Target, a putative pre-16S rRNA nuclease from the Microgenomates group: MKYLGIDFGLRRVGLATSDGELASPLKIIEGKNLKELIKKVLEESMGFDRIVVGMPEGKTGKMVNGFINNLKKHGLEVVEADETLSSREAQSIAVISGVSRKKRKFNDDKAAAIILQNYLDTL

Starting binder, a 115-residue nanobody: EVQLVESGGGLVQAGESLRLSCAASGSISGASRVGWYRQPPGKQREGVAAIFGDDITVYAESVKGRFAISKANAKNTVYLQMNSLRPEDTAVYYCKVYIEGESYWGQGTQVTVSS

Modelled complex:
């Protein structure tokens, strides 16, 4: 079973991949608007069996719910995962590795990998 | 339950074209997703092309501009037109349809492209 991890953002989406054991960063995709982002996510999702989306709390969570519902409408199997700890973990790993503060803003694919790994560890 | 049968595979030379067909045993007009997937020798299955609903068509980067997916709802058939074939397109090609929360796979058709 192939898994796609997603750290959703309004302008950028972080992606991660796994065959079921180890999650790894895949790429960061960008879009000018939500429609373009969704089309790019659908393209990347074709080879995956399950989509794992990080779910933040609050107003951002409501926007992510809209994104998730759109993916489910298109026939993707989507599960939700808590994003808050995964974002902090990604930033901590970037700090330890010496990644600059600007590059920490571009760690969306690492955050997606942590989201996906935490999900896989619960199976 | 929907059964899917692929056809149109075979052995061709690089640069040639093939058209794959996927015949469904039931209506596909309500499908939220129809698609073509392939499994190259010794590799995992990968997405090739898909139609989401009736309006969003996506392709793998490796086939953009060469392959075209379509569906004929009246014929319950999904097509993949494959132009400018390359040896790396060699794979077993599978059809997939997602209807009413269920997904269905075909048995696959072999495509072999020799250089």
């Amino acid at each position: 079973m192939k898994y796609l991890g997603i750290d959703f953002g309004l302008r950028r989406v972080g992606l991660a991949t796994s065959d079921g054991e180890l999650a790894s960063p895949l790429k960061i995709i960008e879009g000018k608007n939500l429609k373009e982002l969704i089309k790019k996510v659908l393209e990347e999702s074709m080879g995956f069996d399950r989509i794992v989306v990080g779910m933040p709390e609050g107003k951002t969570g409501k926007m992510v719910n809209g994104f998730i519902n759109n993916l489910k409408k298109h026939g993707l199997e989507v599960v939700e995962a808590d994003e808050t700890l995964s974002s902090r973990e990604a930033q901590s790993i970037a700090v330890i590795s010496g990644v600059s503060r600007k590059k920490r803003k571009f760690n969306d694919d690492k955050a997606a990998a942590i989201i996906l790994q935490n999900y896989l560890d619960t199976l | 339950e929907v059964q899917l049968v692929e056809s149109g595979g075979g052995l061709v030379q690089a640069g040639e074209s093939l058209r794959l067909s996927c015949a469904a045993s039931g209506s596909i007009s309500g499908a939220s997703r129809v698609g073509w997937y392939r499994q190259p020798p010794g590799k995992q299955r990968e997405g090739v092309a898909a139609i989401f609903g009736d309006d969003i068509t996506v392709y793998a980067e490796s086939v953009k501009g060469r392959f075209a997916i379509s569906k004929a709802n009246a014929k319950n058939t999904v097509y993949l037109q494959m132009n400018s074939l390359r040896p790396e397109d060699t794979a077993v090609y599978y059809c997939k349809v997602y209807i009413e929360g269920e997904s269905y796979w075909g048995q696959g058709t072999q495509v072999t492209v020799s250089s």

The site comprises target residues K39, L42, E43, S45, M46, K73 and H74 in helices, and G47, F48, D49, G75 and L76 in loops. At the start, binder Y37, A50 and V58 gather around target M46, binder F52 and I56 cover target L42, and binder K64 forms a salt bridge with target E43. Numbering is sequential along each chain, not by an antibody scheme, and all edits are to the binder. Every structure, and every judgment that binding rises, falls or holds, is computed rather than measured.

Y59V shortens a CDR2 tyrosine that only grazes target E43 and M46. The predicted outcome for engagement of the target is a loss, so the starting design remains the running best. No reliable pose emerges, and the tyrosine's faint contacts do not explain the result.

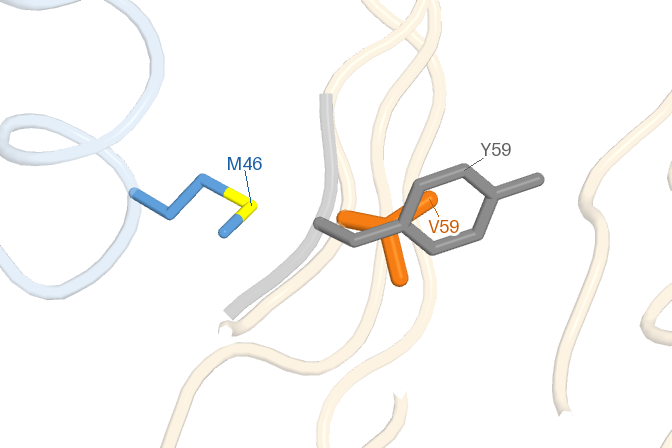
Y59V beside target M46, with the old side chain gray, the new one orange and the target blue. Dashes in these pictures mark polar contacts in a single prediction; the text counts only contacts that most of the models share.

F52L and Y98R replace two aromatics, the first resting on target L42 and H74, the second on target G75. If both edits are made, the binder is expected to bind far worse. The complex cannot be modelled with confidence. Lost aromatic packing is a plausible cause, but neither edit can be singled out.

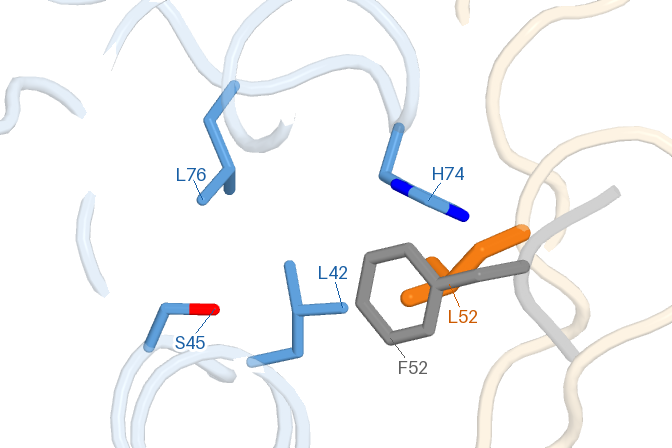
F52L with target L42, S45, H74 and L76.

G53L adds a side chain in CDR2, where glycine only brushes target H74. Against the target, this variant is predicted to perform far better, and it becomes the running best. L53 packs against target H74 and G75 and makes a backbone-to-backbone hydrogen bond with H74. In CDR1, S32 now meets target G75, and R33 hydrogen-bonds to the target backbone at S45 and M46. Leucine probably adds buried surface and restrains the loop, seating both CDRs.

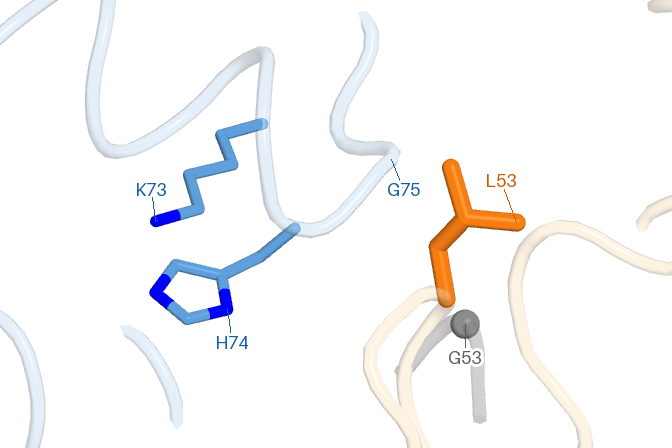
G53L with target K73, H74 and G75, the old binder laid onto the new pose.

D54L removes a charge that lies just within reach of target H74. In this binder, the edit reduces predicted binding and is dropped. L54 finds no lasting contact. Binder L53 gains target K73, S32 moves from target G75 to H74, and R33 loses its bonds to target S45 and M46, suggesting a costly shift in pose.

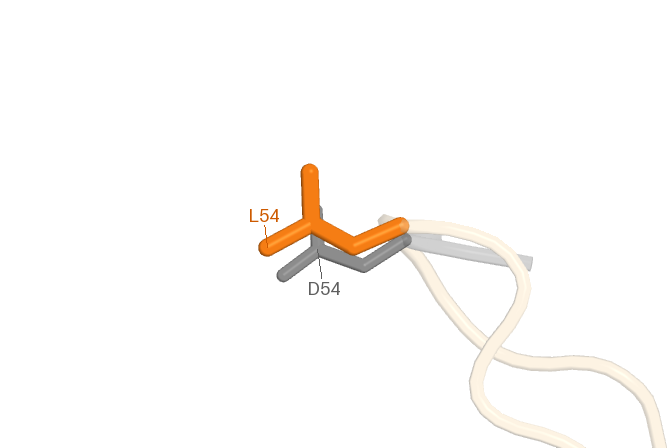
D54L, the old binder laid onto the new pose, with no target residue near enough to draw.

S32N and F52Y alter the serine on target G75 and the phenylalanine now lying among target L42, H74 and L76. The pair is predicted to leave the binder less able to bind. N32 bonds to the backbone of target K73, but Y52 loses target L76, and binder R33 releases the target backbone at S45, M46 and F48. Either edit could be responsible.

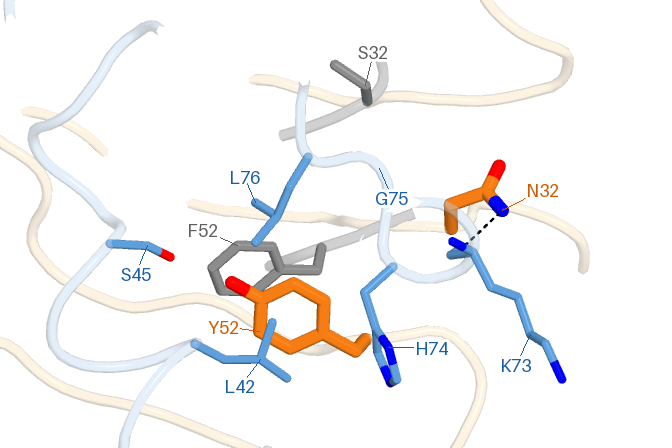
F52Y and S32N with target L42, K73, H74, G75 and L76.

F52Y alone adds a hydroxyl to the ring that contacts target L42, H74 and L76. The computed outcome is a loss. Y52 bonds to the backbone of target L42 but leaves L76, while binder S32 loses target G75 and R33 loses target S45 and M46. Satisfying the hydroxyl in this largely nonpolar patch seems to displace the binder.

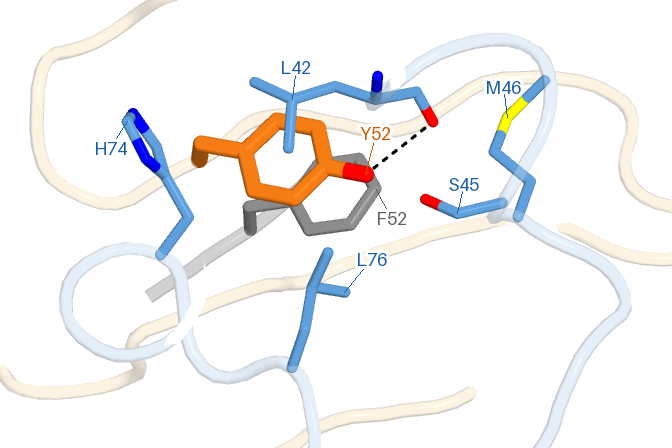
F52Y with target L42, S45, M46, H74 and L76.

Y59R puts a positive charge where tyrosine skims target E43 and M46. With this edit, the binder is expected to bind far worse. R59 stays just as peripheral, and binder Y98 loses a bond to the backbone of target F48. These contacts hardly explain so large a loss. Since valine also fares poorly, the tyrosine may support the nanobody's own structure.

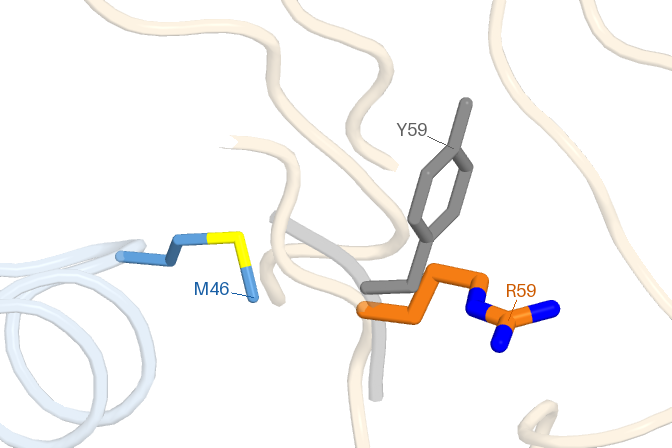
Y59R beside target M46.

I56L moves the branch point of a CDR2 side chain touching target L42 and H74. The variant is predicted to perform on par with the running best and is not carried forward. L56 keeps only target H74, so contact with L42 from this position appears dispensable.

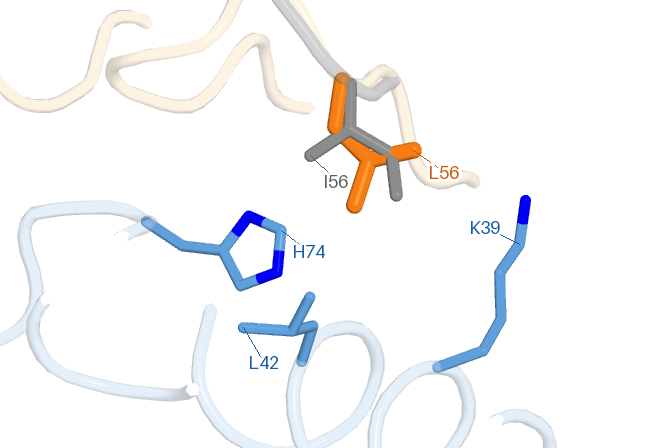
I56L with target K39, L42 and H74.

S32Y and I56L change the serine against target G75 and the isoleucine against target L42 and H74. Together they sharply reduce modelled binding. Y32 makes only glancing contact, L56 moves to target K39, and binder R33 loses all three bonds to the target backbone. Because I56L alone is neutral, suspicion falls on the bulky tyrosine, though the two may interact.

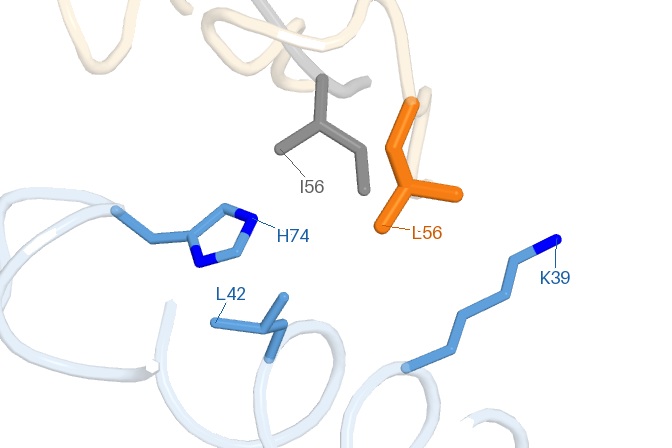
I56L with target K39, L42 and H74.

F52Y, at the ring on target L42, H74 and L76, is next paired with E100D, at a CDR3 position with no stable target contact. The variant is predicted to leave the binder less able to bind. D100 also stays unengaged, and the contact changes repeat those of F52Y alone, which probably accounts for the loss.

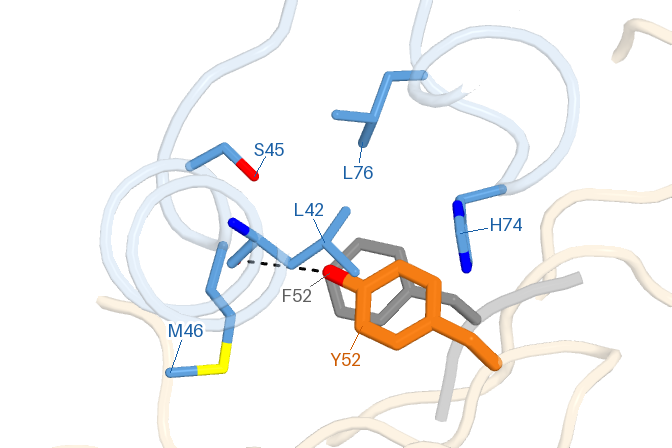
F52Y with target L42, S45, M46, H74 and L76.

L53V shortens the leucine that covers target H74 and G75 and bonds to the H74 backbone. The predicted outcome for engagement is a loss. V53 touches target K73 instead, the backbone bond disappears, and the binder's CDR1 loses its contacts with target G75, S45 and M46. Valine may be too short to hold the loop in register.

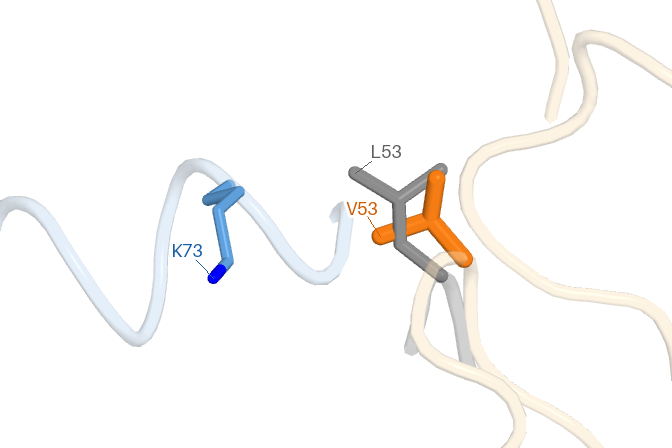
L53V with target K73, the old binder laid onto the new pose.

L53I and D54L replace that same leucine on target H74 and G75 and the aspartate grazing H74. If both are made, the binder is expected to bind about equally well, and the running best stands. I53 preserves leucine's packing and backbone bond, L54 brushes target K73, and binder Y98 loses its bond to target F48. Isoleucine branches as valine does, so size seems more important than branching at position 53.

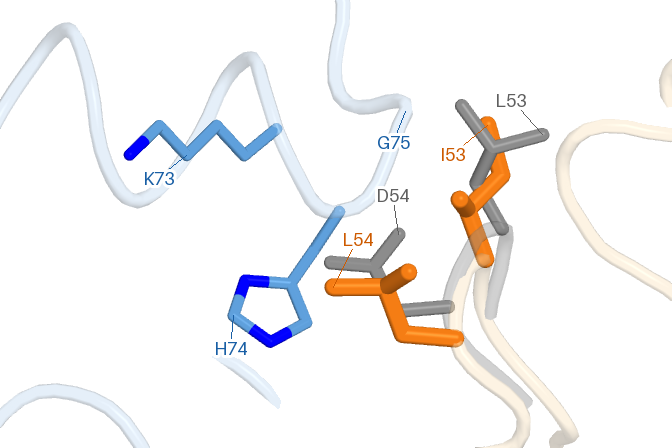
L53I and D54L with target K73, H74 and G75.

D54L and I56D in effect move a charge along CDR2, from a residue at the edge of target H74 to one lying against target L42 and H74. The variant is predicted to perform better than the running best, and both edits are carried forward. L54 and D56 both pack against target H74, and D56 also hydrogen-bonds to it. A histidine ring plausibly welcomes both nonpolar cover and a carboxylate partner. D54L alone is unfavorable and I56D is untested alone, so the credit goes to the pair.

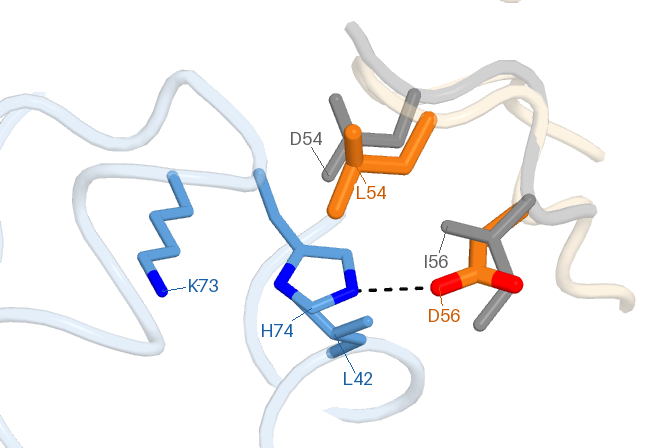
I56D and D54L with target L42, K73 and H74.

R33N shortens the CDR1 arginine that bonds to the target backbone at S45, M46 and F48. In this binder, the edit greatly reduces predicted binding. N33 merely skims target G75, binder L53 picks up target K73, and binder Y98 loses a bond to target D49. Asparagine probably lacks the reach and the multiple donors needed to bridge carbonyls at the helix end.

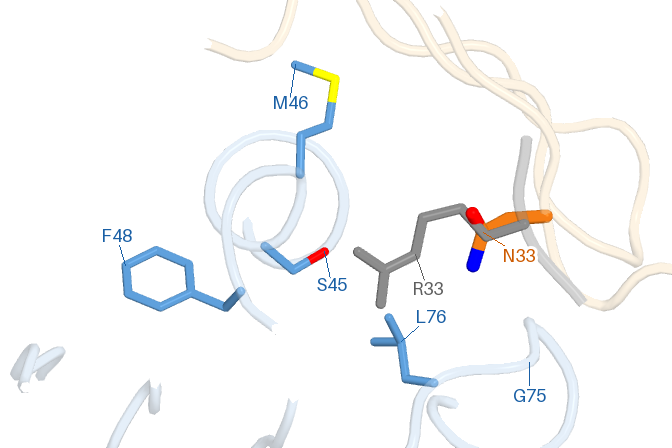
R33N with target S45, M46, F48, G75 and L76.

S32N, now alone, enlarges the serine resting on target G75. It is predicted to leave the binder far less able to bind. N32 keeps that packing and adds a bond to the G75 backbone, while binder Y98 loses its bond to target D49. The contacts do not account for the size of the loss, though every variant that enlarges position 32 fares worse, suggesting limited room.

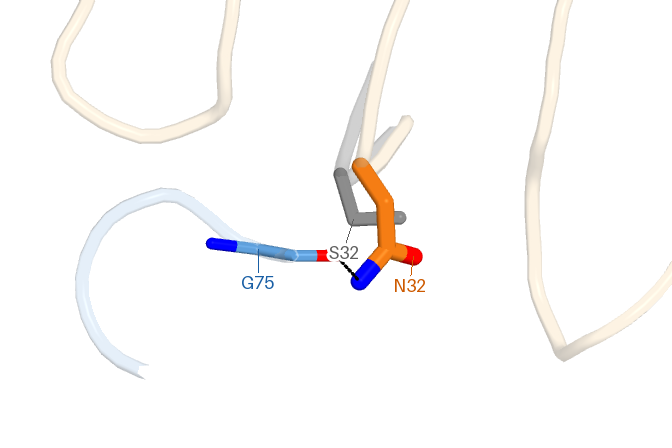
S32N beside target G75.

R33V puts a small nonpolar residue in place of the arginine bridging target S45, M46 and F48. The computed outcome is a large loss, with no trustworthy pose to inspect. Valine's side chain cannot donate hydrogen bonds, which fits the view that the arginine is an anchor.

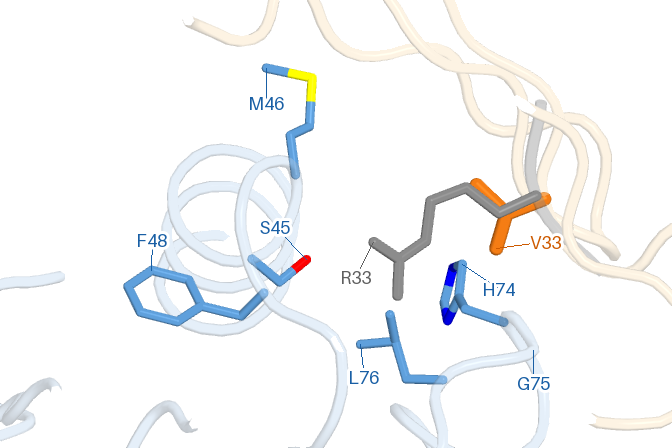
R33V with target S45, M46, F48, H74, G75 and L76.

Y98D replaces the CDR3 tyrosine that now packs against and hydrogen-bonds to target D49. With this edit, the binder is expected to bind about equally well, and tyrosine is retained. D98 makes no persistent contact, and binder R33 loses its bond to target M46. The tyrosine's contacts apparently contribute little.

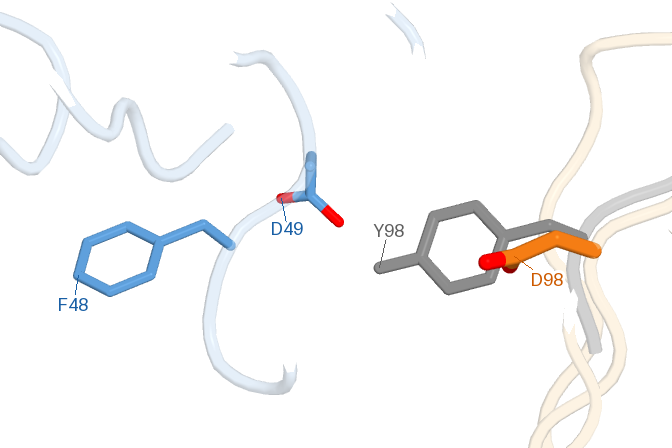
Y98D with target F48 and D49.

The best design overall carries G53L, D54L and I56D. It is predicted to bind far better than the starting design, with moderate confidence in the modelled interface.

Final binder: EVQLVESGGGLVQAGESLRLSCAASGSISGASRVGWYRQPPGKQREGVAAIFLLDDTVYAESVKGRFAISKANAKNTVYLQMNSLRPEDTAVYYCKVYIEGESYWGQGTQVTVSS

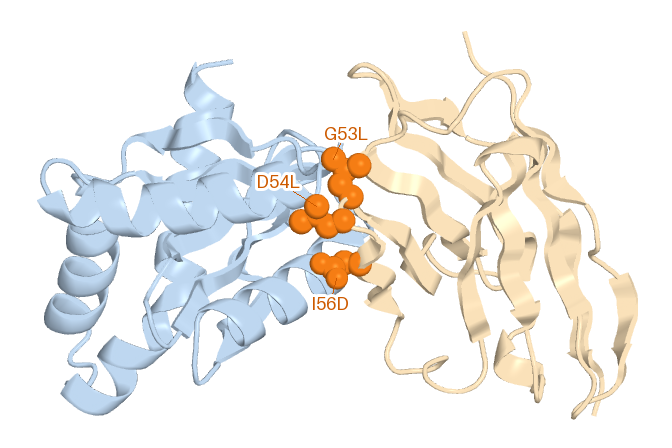
The final complex, with the target pale blue, the binder pale orange and side chains that differ from the start as orange spheres.

The predictions favor a binder that grips the target backbone at S45, M46 and F48 while surrounding target H74. On the binder, that means arginine at 33, a small residue such as serine at 32, phenylalanine at 52 and a leucine-sized aliphatic at 53, with leucine at 54 paired with aspartate at 56. Binder Y37, A50 and V58 cover target M46, and binder K64 and K96 form salt bridges with target E43 and D49 respectively, although no variant tests these positions.

The predictions argue against shortening binder R33 or L53, enlarging S32, adding a hydroxyl to F52, making D54L alone, or replacing Y59 despite its slight contact. Position 98 looks more tolerant, at least of aspartate. An added hydrogen bond is not enough by itself, since several variants gain one yet lose other contacts and are predicted to bind worse.